User: A tryptophan sits on a helix in the binding site of this DUF86 domain-containing protein from Actinomycetota. The binder is a nanobody, numbered sequentially along its chain.

Target: MDRKIAKELLHIQGWLERADEIARDGQDTYNRDGLRQEAGDSVMMKIGEAANRFSRLGFVAPERVDWADAVANRNWLIHQYDEIDRELTWTTLVRDLPEWRDALSITFADATAELDET

Starting nanobody: DVQLVESGGGLVQPGGSLRLSCAASGFTIRDYKMGWFRQAPGKEREFIGTIYPSDGTKWYAVSEKGRFTISRDNSKNTLYLQMNSLRPEDTAVYYCARLPKFAASAPLGYWGQGTLVTVSS

This is the structural model for those sequences.
Amino acid sequence: MDRKIAKELLHIQGWLERADEIARDGQDTYNRDGLRQEAGDSVMMKIGEAANRFSRLGFVAPERVDWADAVANRNWLIHQYDEIDRELTWTTLVRDLPEWRDALSITFADATAELDET
Amino acid sequence: DVQLVESGGGLVQPGGSLRLSCAASGFTIRDYKMGWFRQAPGKEREFIGTIYPSDGTKWYAVSEKGRFTISRDNSKNTLYLQMNSLRPEDTAVYYCARLPKFAASAPLGYWGQGTLVTVSS
Repeated sequence: MDRKIAKELLHIQGWLERADEIARDGQDTYNRDGLRQEAGDSVMMKIGEAANRFSRLGFVAPERVDWADAVANRNWLIHQYDEIDRELTWTTLVRDLPEWRDALSITFADATAELDET
Repeated sequence: DVQLVESGGGLVQPGGSLRLSCAASGFTIRDYKMGWFRQAPGKEREFIGTIYPSDGTKWYAVSEKGRFTISRDNSKNTLYLQMNSLRPEDTAVYYCARLPKFAASAPLGYWGQGTLVTVSS
């Protein structure tokens, strides 16, 4: 595994963990808190930027992960801010991102091992 | 080719019920995240709900919870939206969609052309 890719994977792991924190207090809190909403958008945009780099580098996603989905979501968040659906974004935070975290668990372990080698 | 064709729209009185259908071709609906959306004249497209692949777990917009039910018939490759207790503000063009996993808003997937629902006396 390329060390650049490994570092970027650990950034994604950190952002997926942040997504859990953003959603932790429930949907009502998320819906009332513009800072949480903006933080969630930022996390998804950063994941999409990393996914775009992986796609260009030919780094193949594990099963159940599609880099193109994250890239498309980032592009939407950036260009169509007036049309962001907060119910759909909530489902992304509490269902789709945790599934990505689980699907990438072996990939994250490989990245940690790559960076720990001397 | 991926196609989604909505049907079952029409004129209905307030308090009535209507079931919309979405016939899918070119893919197996069980394998994809599917959703229903609507757009009233002059308004932004609004999320109604989604059904997830495999286990069929459903998520509904808070405002629509309890009146609308999403279901699918995998043998007919068809998605349904059951709408009860209809109100004039439910008047809109209704769309079904095949959605990507990261869907923060409406046009990221494959869409049907829509079916019109009019709720009026």

How should I read the comparisons?

Reply: Each variant is built on the incumbent, the best design so far, and compared with it. All structures and binding effects are model predictions, and experiments might disagree. Swaps are always in the binder.

User: What does Y52→R do?

Reply: Y52, in CDR2, lies against target R95 and D96 and hydrogen-bonds to D96. The variant is far inferior by the score. No reliable pose emerges, but a positive charge beside target R95 may be unwelcome.

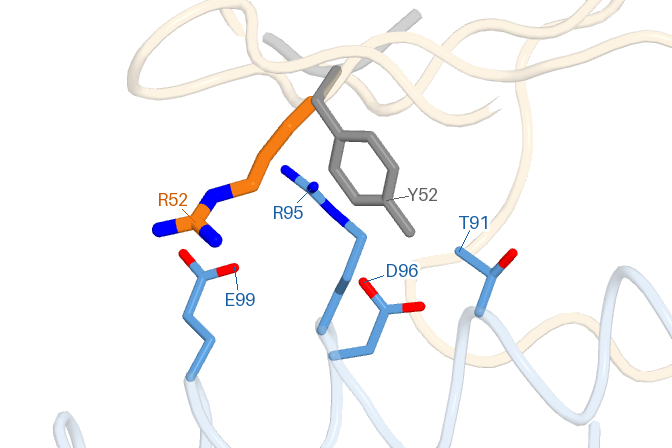
Y52→R, with the old side chain gray, the new one orange, and target T91, R95, D96 and E99 blue. These views use one predicted model apiece and draw its polar contacts as dashes; the text counts only contacts that most of the models share.

User: And S105→H?

Reply: S105, in CDR3, touches target W76 and hydrogen-bonds to it and to the E83 backbone. Histidine is superior by the score and is kept. It packs against target W76, Q80 and E83, and that broader contact plausibly outweighs the hydrogen bonds lost here and nearby.

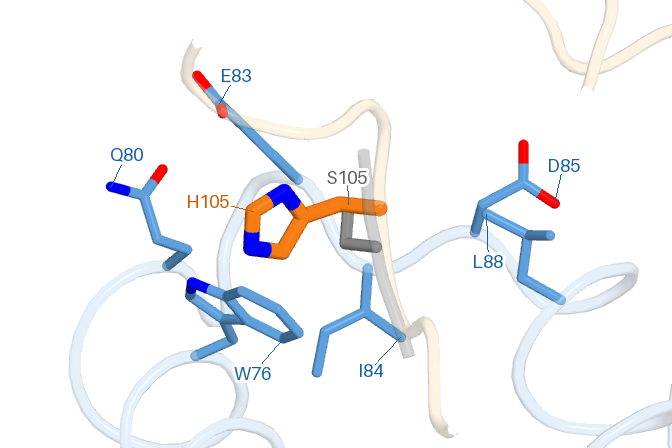
S105→H beside target W76, Q80 and E83.

User: What about Y52→S with H105→Y?

Reply: These replace the ring on target R95 and D96 and the histidine on W76, Q80 and E83. By the score, the pair is far inferior. S52 only grazes target R95, while Y105 keeps W76 and E83. Either swap could be responsible, since neither is isolated.

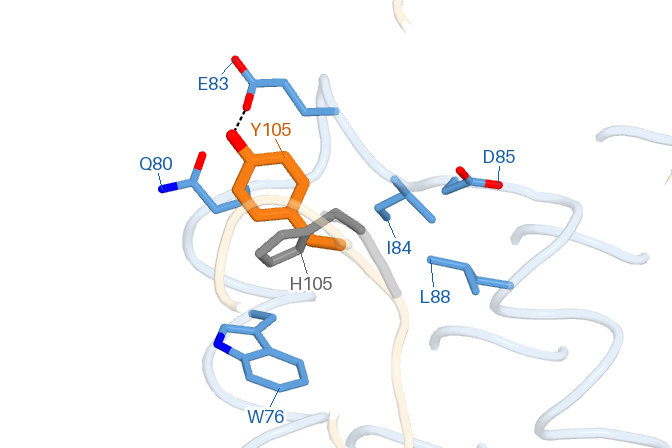
H105→Y near target W76, Q80 and E83.

User: Y52→N together with A106→L?

Reply: Y52 holds target R95 and D96, whereas A106 in CDR3 hardly reaches L88. This variant scores as far inferior. N52 hydrogen-bonds to target E99 instead, L106 adds little contact, and binder D55 loses its salt bridge to target R95. Without the ring, CDR2 seems to sit differently.

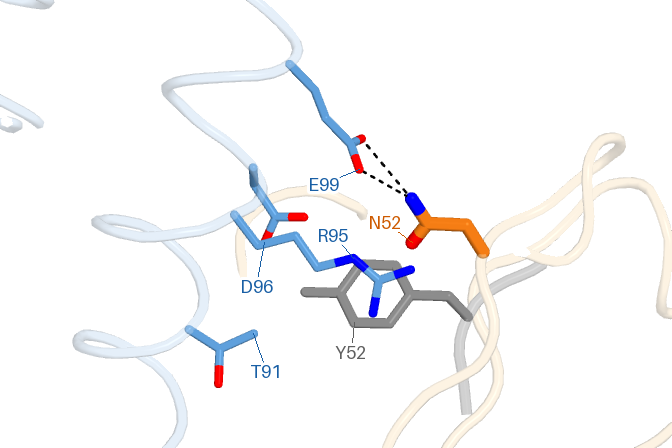
Y52→N among target R95, D96 and E99.

User: How do K101→P and A104→R fare in CDR3?

Reply: K101 touches target D69 and forms a salt bridge with E99; A104 touches target L77 and bonds backbone to backbone with D85. The result is far inferior by the score, with no dependable pose. Proline could distort the loop, or arginine could crowd it.

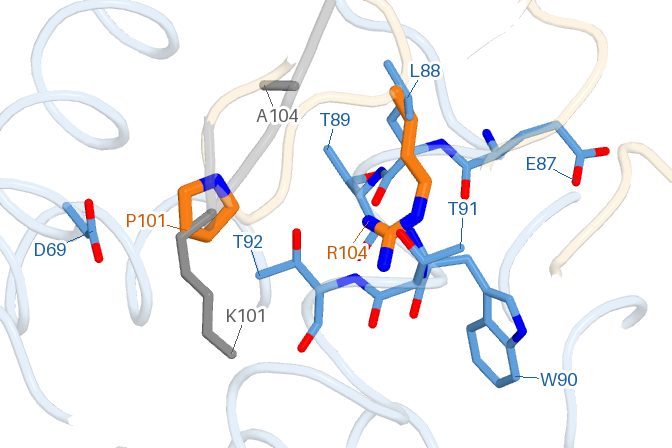
K101→P and A104→R overlaid on the earlier pose, with target D69, L88 and T92.

User: What happens with W59→L?

Reply: W59, in CDR2, covers target T91, V94 and R95. The score rates leucine superior, so it joins H105 in the incumbent. L59 touches only target T91, but binder K33, F47 and Y52 also gain contacts there. The smaller nonpolar side chain may let its neighbours settle closer.

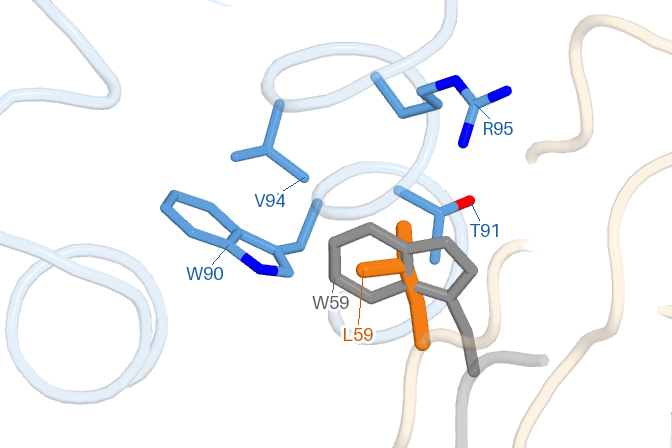
W59→L facing target T91, V94 and R95.

User: Y52→K plus A104→Y?

Reply: Y52 now bonds to the target's T91 backbone as well as holding R95 and D96, and A104 still meets target L77 and D85. This combination comes out far inferior by the score. Its pose is too uncertain for contacts to explain why, though charge at 52 and bulk at 104 are both suspects.

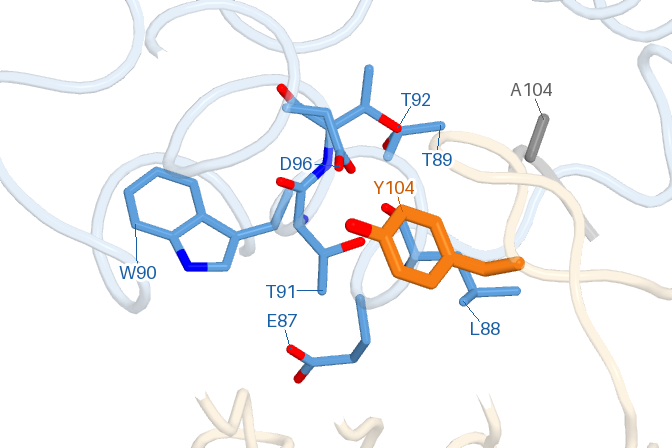
A104→Y overlaid on the earlier pose, with target L88, T89 and T92.

User: And T57→G with A103→G?

Reply: T57, in CDR2, touches and hydrogen-bonds to target R95; A103, in CDR3, rests on target L88. Together the swaps are superior by the score, and both carry forward. G57 nearly lets go of R95, while the G103 backbone hydrogen-bonds to target T92 and D96. Binder A104 gains a backbone bond to target N73 and packing on L88 and T89. Removing a methyl may seat CDR3 deeper, but neither glycine can be credited alone.

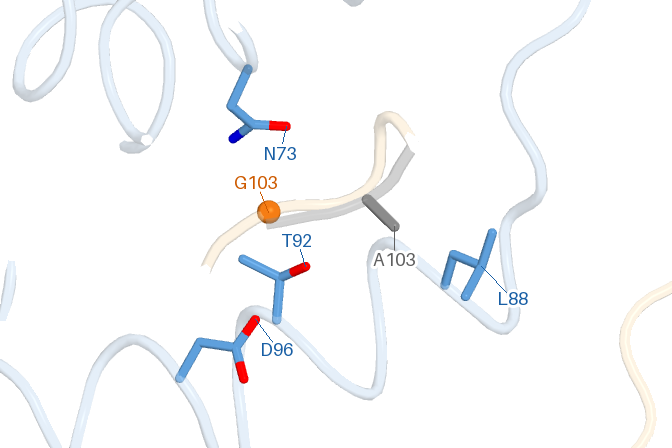
A103→G with target N73, L88, T92 and D96.

User: What does D55→E change?

Reply: D55, in CDR2, forms a salt bridge with target R95. Glutamate proves inferior by the score. It finds no lasting partner, although the binder's G56 backbone bonds to R95. The charge is unchanged, so the extra length probably fits poorly.

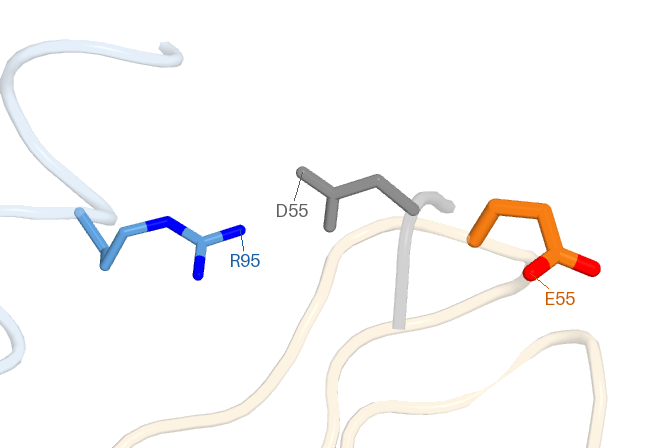
D55→E beside target R95.

User: H105→F?

Reply: In the incumbent, H105 now lies against target A72, N73 and W76. The score ranks this variant far inferior. F105 touches target W76 and E83, and binder P107 loses W76. Histidine's smaller, polar ring may suit this spot better.

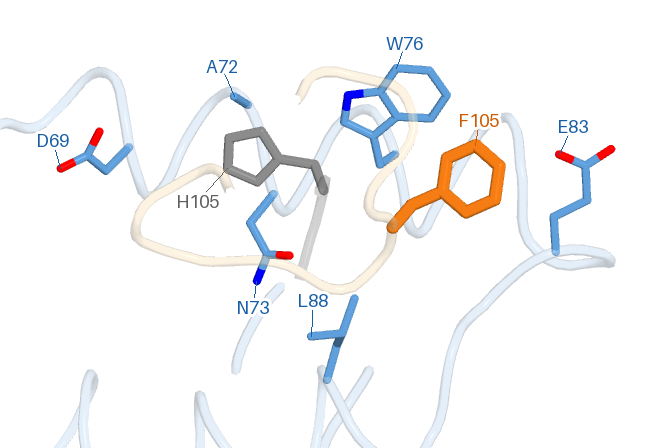
H105→F with target A72, N73, W76 and E83.

User: How about D55→S?

Reply: This replaces the aspartate paired with target R95. Serine is far inferior by the score. It only brushes R95, and being short and neutral it cannot form the salt bridge, which likely accounts for the drop.

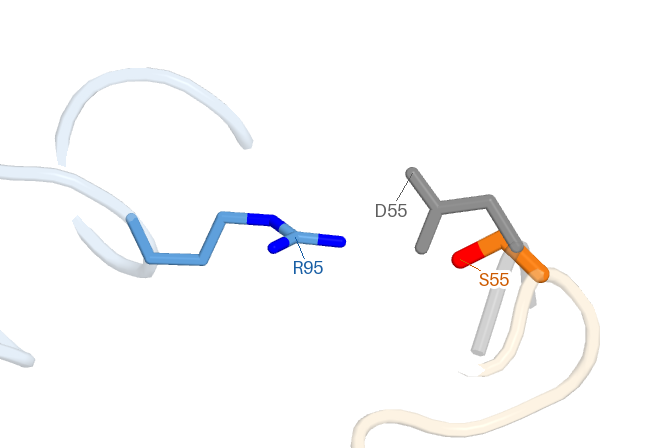
D55→S next to target R95.

User: And next door, S54→G?

Reply: S54, in CDR2, makes only glancing contact with target R95. The score is about level, so the incumbent keeps serine. G54 has no persistent contact, suggesting there is little here to lose.

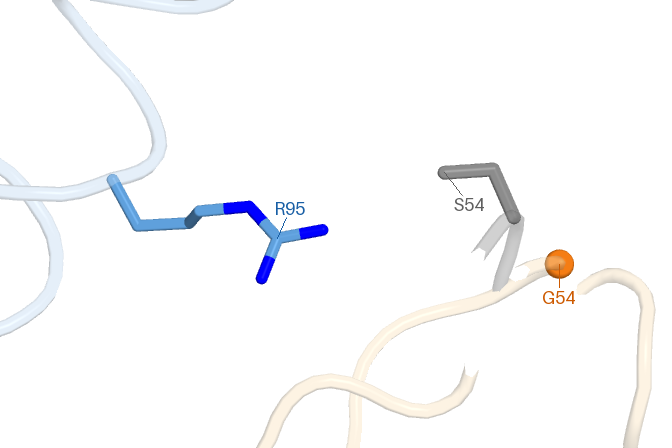
S54→G near target R95.

User: What comes of Y52→H?

Reply: Tyrosine rests on target R95 and D96, with a hydrogen bond to D96. By the score, histidine is inferior. H52 still lies against R95 but touches and bonds to target E99 in place of D96. The shorter ring seems to do only part of tyrosine's job.

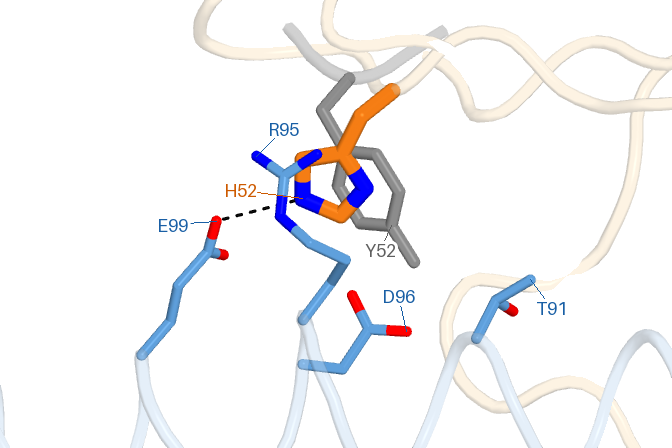
Y52→H with target R95, D96 and E99.

User: F102→D?

Reply: F102, in CDR3, nestles among target D69, A70, D96, L97 and W100. The swap scores as far inferior, and no trustworthy pose results. Aspartate presumably gives up hydrophobic packing while bringing a negative charge near two target aspartates.

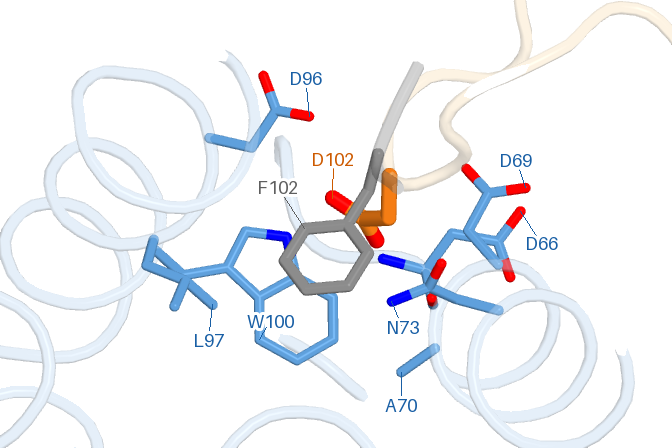
F102→D overlaid on the earlier pose, with target D69, A70, D96, L97 and W100.

User: What about A104→G with P107→G?

Reply: In CDR3, A104 touches target L88 and T89 and bonds through its backbone to N73, while P107 leans on target W76. The variant is inferior by the score. The glycines scarcely reach L88 and W76. Lost packing or a floppier loop could explain it, and the two effects cannot be separated.

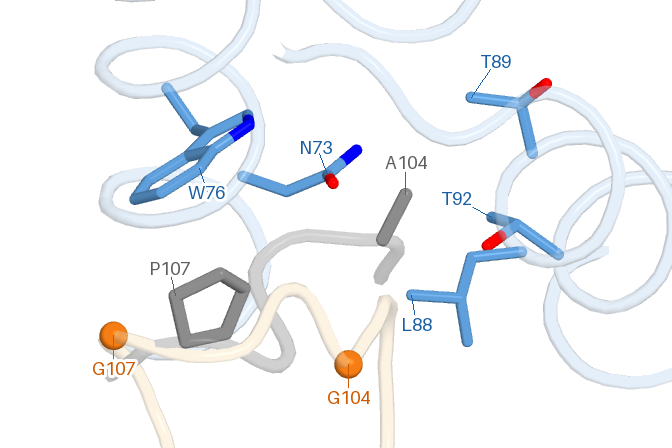
A104→G and P107→G with target N73, W76, L88 and T89.

User: How does L59→D fare?

Reply: L59 sits against target T91. Aspartate ends up far inferior by the score. D59 keeps T91 and forms a salt bridge with target R95, but binder D55 loses its own bridge to R95, and Y52 its bond to target D96. The new charge may draw R95 away from a better arrangement.

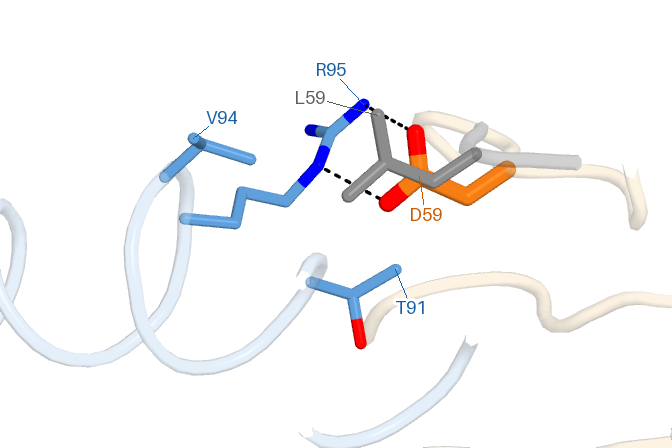
L59→D facing target T91, V94 and R95.

User: And K33→R?

Reply: K33, in CDR1, forms a salt bridge with target D96. The score judges arginine inferior. R33 keeps the bridge and hydrogen-bonds to target T91, and binder K101 gains salt bridges, but G103 loses its backbone bond to target D96. Crowding is possible, though the contacts do not clearly explain the result.

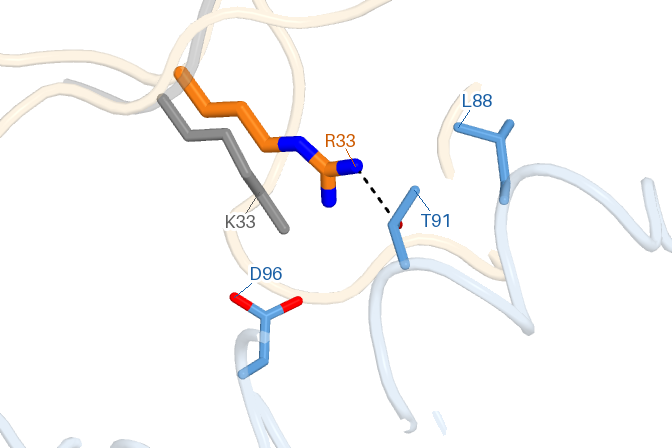
K33→R with target L88, T91 and D96.

User: Which design is best overall?

Reply: The one carrying S105→H, W59→L, T57→G and A103→G. It is far superior to the start by the score, and its interface is predicted with confidence.

Final nanobody: DVQLVESGGGLVQPGGSLRLSCAASGFTIRDYKMGWFRQAPGKEREFIGTIYPSDGGKLYAVSEKGRFTISRDNSKNTLYLQMNSLRPEDTAVYYCARLPKFGAHAPLGYWGQGTLVTVSS

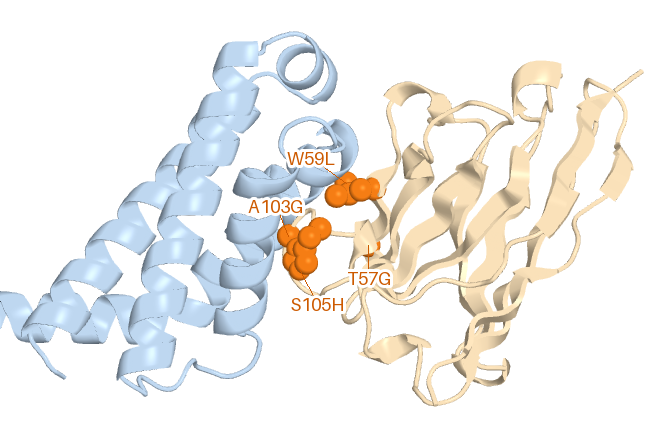
The final complex, with the target pale blue, the binder pale orange and the side chains that differ from the start as orange spheres.

User: What does this target want from a binder?

Reply: Around target R95 and D96, the predictions favor tyrosine at binder position 52, aspartate at 55 and lysine at 33; even similar residues score lower. At 59 they favor leucine against target T91, which framework F47 also touches, along with target E87 and L88.

In CDR3 they favor F102 against target L97 and W100, and histidine at 105 beside target W76. Glycines at 57 and 103 are favored as a pair, as is keeping A104 and P107.

They argue against negative charge at 59 or 102, positive charge at 52, phenylalanine at 105, and lengthening or neutralizing D55. An added salt bridge need not improve predicted binding when it comes at the expense of existing contacts.